# Nanobody mutations at the surface of a Chloroflexota N-acetyltransferase domain

Target, an N-acetyltransferase domain-containing protein from Chloroflexota: MSTITVRPAAVTDLPALQALDRTDTTEFVWQFSLANDESHLGASFERVRLPRPARLLPMHSLSQLADDAALRALFILAELDEKPCGYLVLGRVHGSMAGLVSDLAVDRSLRRQGIGSALLSAARDWSAKAGIERMLVETHPKNDPAICFCRRNGLAFSGLLDQHYPGLNTALFFGVNLR

Starting binder, a 126-residue nanobody (VHH): QVQLQESGGGLVQAGGSLRLSCAASERDLNVFLNGWFRQGPGKEREFAAAIGTSDGITYYADSVKGRFTISRDNDKNTVYLQMNSLKPDDTAVYYCAASHYRIVGSRIKERWFDYWGQGTQVTVSS

Computed backbone of the complex, before any changes:
Amino acid sequence: MSTITVRPAAVTDLPALQALDRTDTTEFVWQFSLANDESHLGASFERVRLPRPARLLPMHSLSQLADDAALRALFILAELDEKPCGYLVLGRVHGSMAGLVSDLAVDRSLRRQGIGSALLSAARDWSAKAGIERMLVETHPKNDPAICFCRRNGLAFSGLLDQHYPGLNTALFFGVNLR
Amino acid sequence: QVQLQESGGGLVQAGGSLRLSCAASERDLNVFLNGWFRQGPGKEREFAAAIGTSDGITYYADSVKGRFTISRDNDKNTVYLQMNSLKPDDTAVYYCAASHYRIVGSRIKERWFDYWGQGTQVTVSS
């Protein structure tokens, strides 16, 4: 029987985390529409199927994790049968009682075994103990697998920041109240 | 650095009960598991019980299931081991321990524990 453990990550873990396959594929994306006129303000996302599956590439370099470790509220690593297989990074949101999961990855070959859920559950538990009142996960509208993951784990659509990413792409936020 | 202090050990007659306490000197938000281990005369130290600090999920060695109950008071940062129906074979030094590991599974390994108490003696007489 396989055992999943979650623990604090250390600098000595970085080589194993750098070796993870953080890529994915998607058959769907979420199209953003903004209503911003005299009488209406609104935003919506519509899930649409792509003509062919698209590849999703990781957005973040792992080398920066060691340099920024003192700035992060939480950096945790998951192991499957004592072998590193995923990680999660959470920071506090300035001026807010919210915590933000800015990165969450599971090795592509080891997905669908509860590793991502174990990482998120550990982050949720830590956040509640730390006095964080709301946990948020940031994701990209192209990342349908991450959106589905958030929803399966009880997180609900919580907001957006238009023009957040380079190229003026919108960020999506999913959240859960911890109180 | 977290320091753990056991208390509540002593001499008790077979069939009796004893409650061990383990107080932590400070709160470590990265501790996900508290546990109790024991070392009997001439034996290797063995797992007895553990509890998750947030989820409250408990784990027991087969030798103590149904007789021992582990619990935690989050406000006091204290872990308890209620030991009932004690037997002479329960005679041991009992160590409390704390781990940075959060477990999804059924096995507890001693090497996962980062902080250890000094131990408290429990002696069960016939």

The site considered here includes the target's N-terminal strand, from Ile4 to Pro8, a helical face from Ala118 to Ala130, and nearby Thr3, Leu74, Glu79 and Glu82. All structures and binding effects described here are computed, and none has been measured. Numbering is sequential along each chain and follows no antibody scheme.

Each variant carries one mutation in the binder and is compared with the working design, the best one up to that point. Initially this is the starting nanobody, which the prediction cannot place on the target with confidence.

## The CDR3 loop

Arg111→Ser, in CDR3, ranks worse than the starting design. It replaces a long, positively charged side chain with a small hydroxyl-bearing one. Neither design has a reliable binding position, so contacts cannot account for the difference.

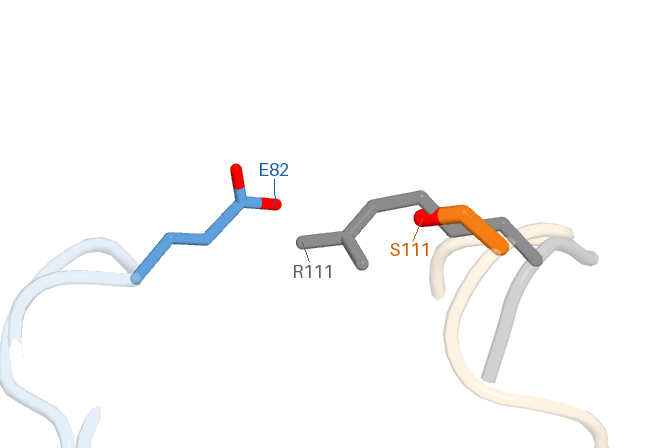
Binder Arg111→Ser near target Glu82, with the old side chain gray, the new one orange and target residues blue, as in every close-up. The close-ups each come from a single predicted structure, whose polar contacts are dashed; the text follows the consensus of the predictions, so the two can differ.

Ile103→Thr, in the same loop, comes out behind in the prediction. Threonine keeps the branched shape of isoleucine but is smaller and more polar. The complex remains uncertain, leaving any role for hydrophobic contact untested.

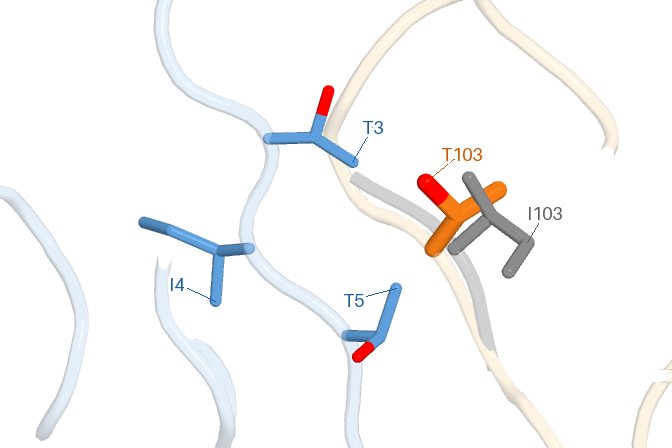
Binder Ile103→Thr with target Thr3, Ile4 and Thr5.

With Ile103→Tyr, predicted affinity is also lower, and there is still no dependable pose to interpret. Neither a smaller polar residue nor a larger aromatic one improves on isoleucine, which stays.

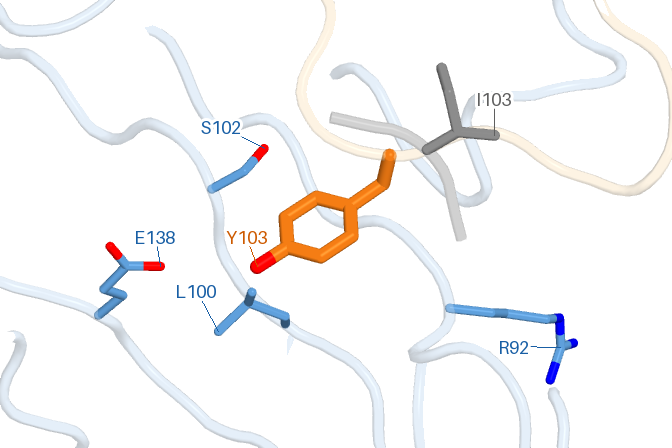
Binder Ile103→Tyr with target Arg92, Leu100, Ser102 and Glu138, the old binder laid onto the new pose.

Arg102→Gly, one position earlier in CDR3, ranks worse. It removes the charge along with the whole side chain and makes the backbone more flexible. The binder's placement is unresolved both before and after.

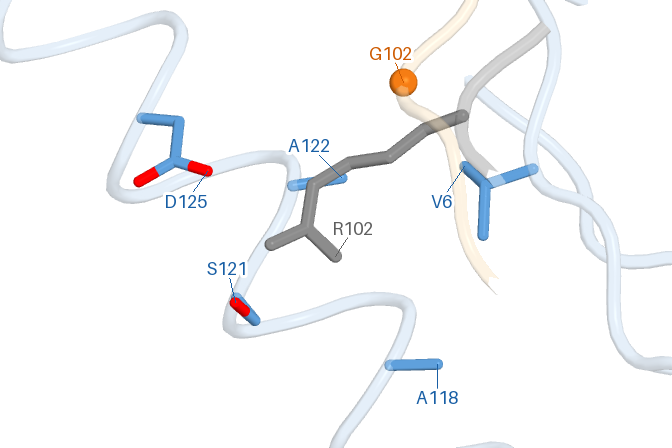
Binder Arg102→Gly with target Val6, Ala118, Ser121, Ala122 and Asp125.

Arg102→Met is predicted to bind more tightly and becomes the working design. Where arginine gave no trustworthy complex, Met102 forms a backbone-to-backbone hydrogen bond with target Val6 and packs against Val6, Ala118, Ser121 and Ala122. This largely nonpolar patch between strand and helix probably suits a flexible, uncharged chain. Arginine would bring a charge into it, while glycine would leave it unfilled.

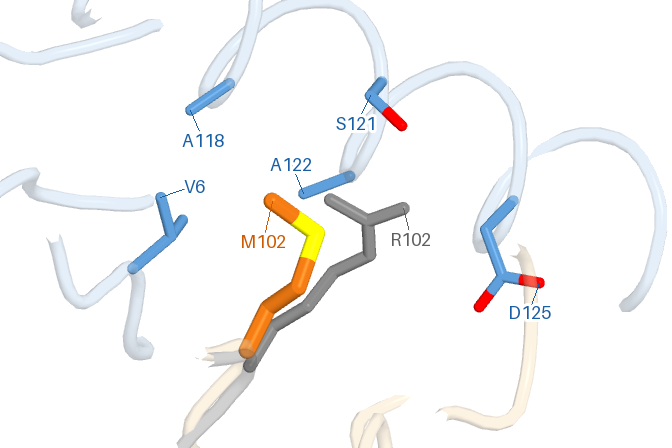
Binder Arg102→Met with target Val6, Ala118, Ser121, Ala122 and Asp125.

## CDR1 and the target helix

Phe32→Val, in CDR1, ranks far worse than the Met102 design. The phenylalanine ring lies against target Ala122, Asp125 and Trp126, whereas with valine the binder can no longer be placed reliably. A short, branched side chain probably cannot cover the same stretch of helix.

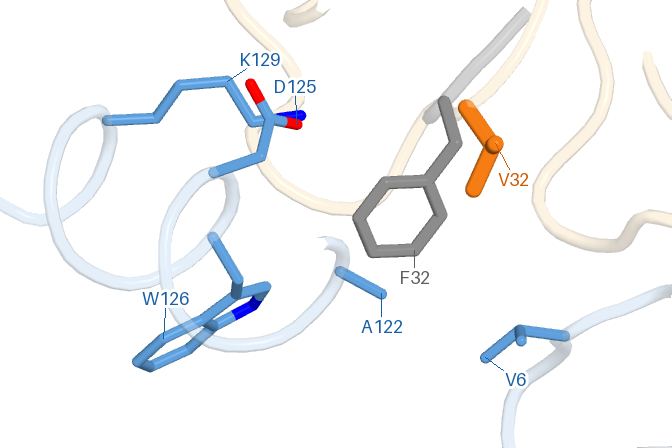
Binder Phe32→Val with target Val6, Ala122, Asp125, Trp126 and Lys129, the variant laid onto the earlier design's pose.

For Asn30→Asp, also in CDR1, predicted affinity is much lower. Asn30 rests against target Pro8 and hydrogen-bonds to Trp126, but the aspartate variant has no well-defined complex. The two residues are nearly the same size, which suggests that the added charge or the loss of the amide's hydrogen-bond donor is responsible.

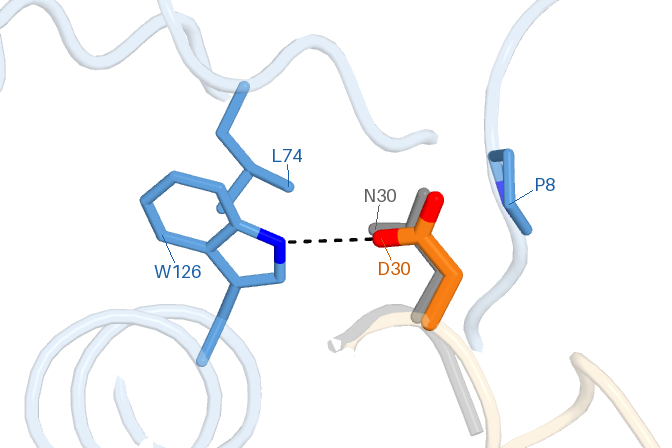
Binder Asn30→Asp with target Pro8, Leu74 and Trp126.

The neighboring mutation Leu29→Asp comes out far behind in the prediction. Leu29 packs against target Trp126, Lys129 and Ala130, and its backbone hydrogen-bonds to Lys129. With aspartate the pose becomes uncertain. Although an acid beside a lysine might seem attractive, this position appears to need nonpolar contact with the tryptophan ring and the lysine's hydrocarbon stem.

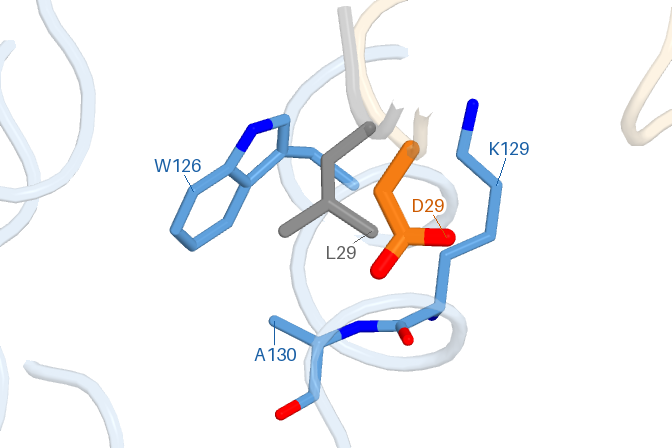
Binder Leu29→Asp with target Trp126, Lys129 and Ala130, the variant laid onto the earlier design's pose.

Phe32→Asn is predicted to bind much more weakly. The ring's packing on target Ala122, Asp125 and Trp126 gives way to an unresolved complex. Asparagine could in principle hydrogen-bond to Asp125, but a small amide seems a poor substitute for a broad nonpolar surface.

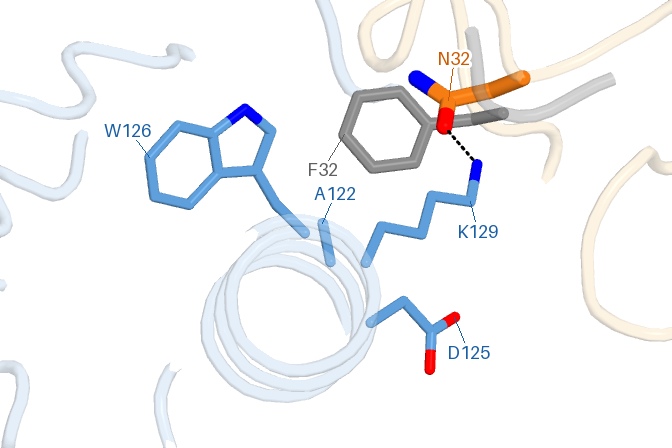
Binder Phe32→Asn with target Ala122, Asp125, Trp126 and Lys129.

Phe32→Leu likewise ranks far worse. Leucine is hydrophobic and closer to phenylalanine in size, yet it too leaves the binder without a reliable position on the helix. Together with valine and asparagine, it suggests that the ring's size and flat shape matter beyond hydrophobicity alone. Phe32 is retained.

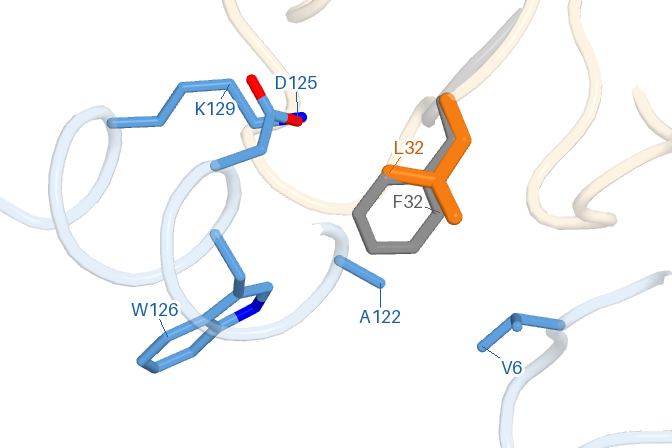
Binder Phe32→Leu with target Val6, Ala122, Asp125, Trp126 and Lys129, the variant laid onto the earlier design's pose.

## The strand edge and the helix beside it

Val104→Pro, in CDR3, gives a much lower predicted affinity. Val104 shares a backbone hydrogen bond with target Ile4, and the proline variant cannot be placed with confidence. Proline lacks a backbone NH and restricts the chain's geometry, either of which could disrupt pairing with the target strand.

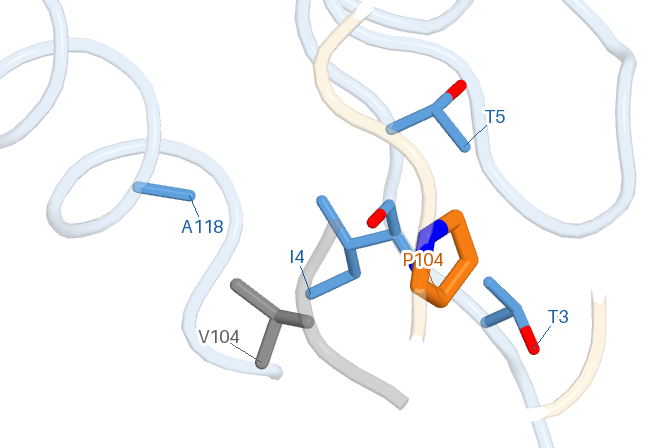
Binder Val104→Pro with target Thr3, Ile4, Thr5 and Ala118, the variant laid onto the earlier design's pose.

Tyr101→Arg, also in CDR3, comes out ahead in the prediction and is carried forward with Met102. Tyrosine packs against target Thr5 and Arg7. Arginine keeps that packing and adds a salt bridge to Glu79, while binder Trp112 gains contact with Glu82. The new charge also lies close to the positive Arg7, but the added interactions apparently outweigh that repulsion.

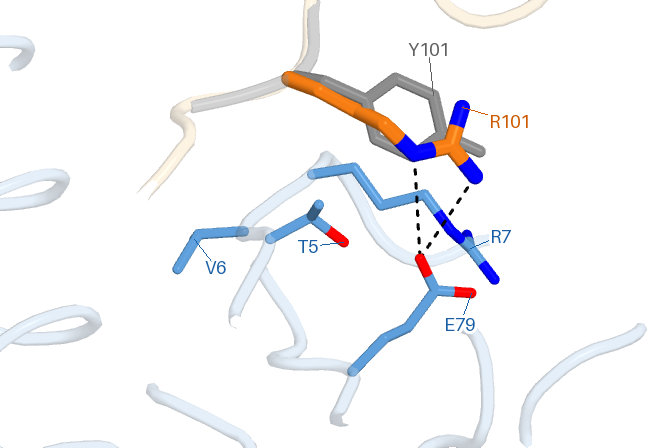
Binder Tyr101→Arg with target Thr5, Val6, Arg7 and Glu79.

In CDR2, Thr53→Arg ranks far worse than this new working design. Thr53 hydrogen-bonds to target Asp125, whereas arginine leaves the complex poorly defined. A salt bridge to Asp125 might be expected, but the long side chain may not fit where a short hydroxyl does, and target Lys129 could repel it.

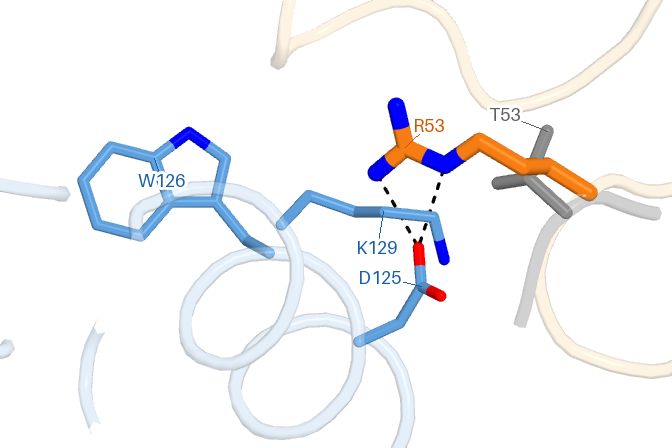
Binder Thr53→Arg with target Asp125, Trp126 and Lys129.

Val104→Trp, back in CDR3, is predicted to bind more weakly. Tryptophan preserves the backbone hydrogen bond to target Ile4 and adds packing against Ile4, Val6 and Ala118. At the same time, binder Met102 loses its packing on Val6, Ala118 and Ser121. The large ring seems to compete with methionine for the same patch, so its new contacts come at a net cost. Val104 stays.

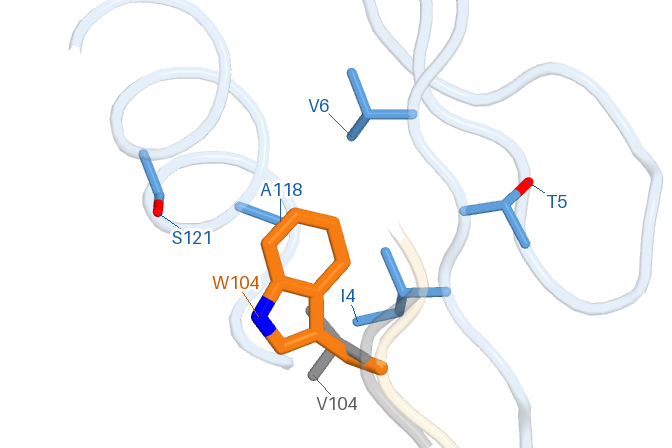
Binder Val104→Trp with target Ile4, Thr5, Val6, Ala118 and Ser121.

## CDR1 and CDR2 around target Asp125 to Lys129

Asn30→Ser, in CDR1, comes out well behind in the prediction. No reliable pose replaces the one in which asparagine contacts target Pro8 and Trp126. Serine is neutral, so charge alone cannot explain this position's sensitivity. The serine and aspartate results together suggest a need for both the reach and the hydrogen-bonding pattern of the amide.

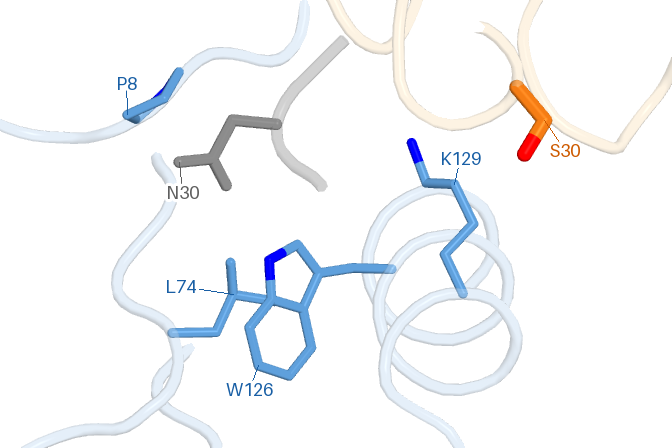
Binder Asn30→Ser with target Pro8, Leu74, Trp126 and Lys129, the variant laid onto the earlier design's pose.

With Val31→Asp, the next CDR1 position, predicted affinity falls sharply. Val31 hydrogen-bonds to target Lys129 through its backbone, and the variant has no dependable placement. Aspartate could in principle make the same bond, so the contacts do not explain the loss. An altered loop conformation is one possibility.

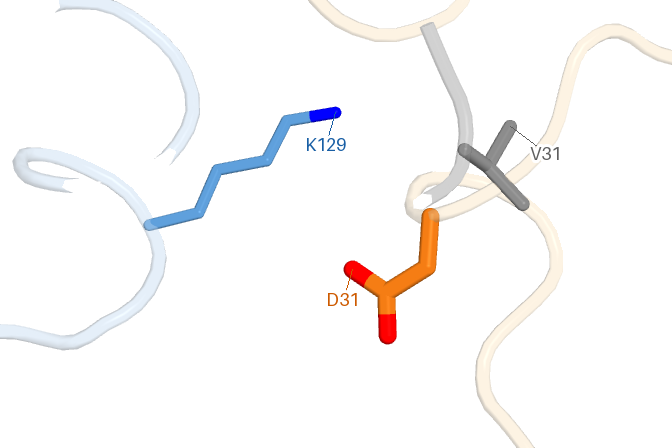
Binder Val31→Asp with target Lys129.

Leu29→Gly ranks far worse. Glycine only grazes target Trp126 and Lys129, losing leucine's packing and its backbone hydrogen bond. Elsewhere, binder Phe32 loses contact with Trp126 and Met102 with Val6. New hydrogen bonds from binder Thr53 to Lys129 and from Arg101 to Thr5 do not compensate. As with aspartate, the likely cause is the missing hydrophobic side chain, which may also steady the surrounding interface.

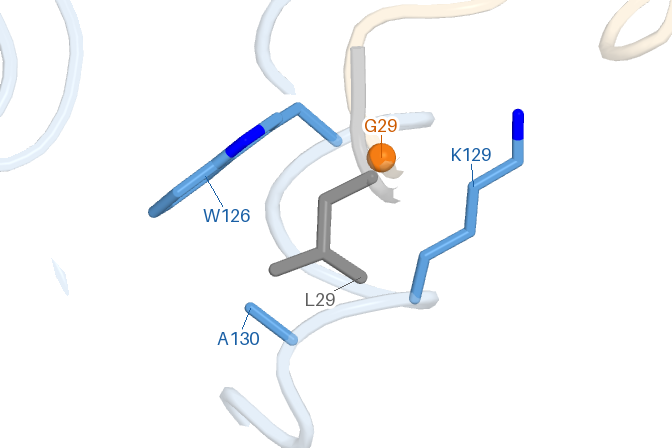
Binder Leu29→Gly with target Trp126, Lys129 and Ala130.

Ser54→Gly, in CDR2, has a higher predicted affinity and joins the working design. Serine packs against target Asp125, whereas glycine hydrogen-bonds to it through the backbone. Neighboring binder Thr53 also gains a hydrogen bond to Lys129. Removing the side chain probably lets the loop turn or approach the helix in a way that presents its polar groups better.

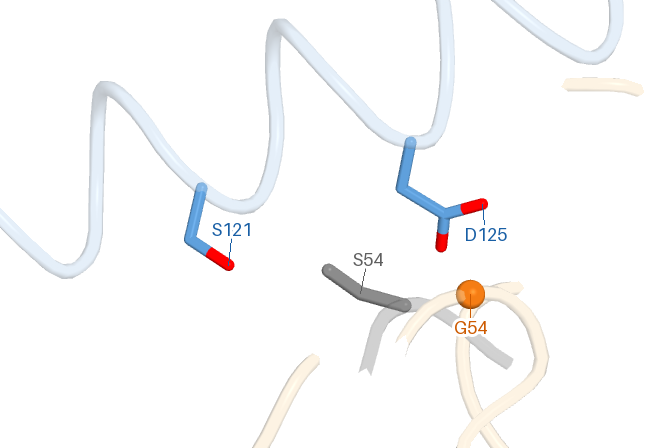
Binder Ser54→Gly with target Ser121 and Asp125.

## The assembled interface

The best design overall combines Arg102→Met, Tyr101→Arg and Ser54→Gly. It ranks far better than the starting nanobody, and its interface is predicted with confidence.

Final binder: QVQLQESGGGLVQAGGSLRLSCAASERDLNVFLNGWFRQGPGKEREFAAAIGTGDGITYYADSVKGRFTISRDNDKNTVYLQMNSLKPDDTAVYYCAASHRMIVGSRIKERWFDYWGQGTQVTVSS

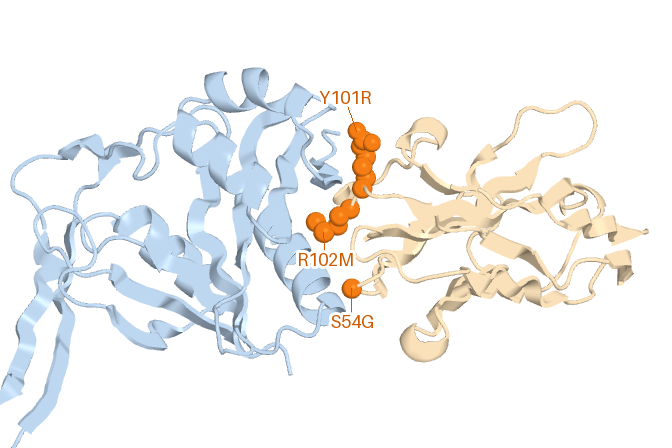
The whole final complex, with the target pale blue, the binder pale orange and the side chains that differ from the start as orange spheres.

## What the target asks of a binder

Along the target's N-terminal strand, the predictions favor backbone pairing from CDR3, with binder position 102 bonded to Val6 and position 104 to Ile4. Position 102 does best with an uncharged, flexible side chain such as methionine, filling the space between Val6 and the helix. Position 104 favors compact valine over proline, which probably disrupts the pairing, or tryptophan, which appears to crowd Met102. Between them, Ile103 rests on target Thr5, and binder His100 contacts Pro8.

Positive charge is favored where it reaches the target's glutamates. Binder Arg101 pairs with Glu79, while Lys109 and Arg111 pair with Glu82, and Trp112 packs on Thr3, Thr5 and Glu82. The final contacts of Arg111 and Ile103 may explain why their replacements ranked worse, although those variants had no reliable pose. His100, Lys109 and Trp112 were not varied.

On the helix, the predictions favor CDR1 as it stands around target Trp126 and Lys129: hydrophobic leucine at 29, an asparagine amide at 30, valine at 31 and an aromatic ring at 32. In CDR2 they favor small residues that hydrogen-bond to Asp125, with threonine at 53 and glycine at 54. They disfavor smaller side chains at 29, 30 and 32, aspartate anywhere from 29 to 31, and arginine at 53. An opposite charge nearby on the target is not enough to justify a charged residue, particularly at the expense of close packing or an existing hydrogen bond.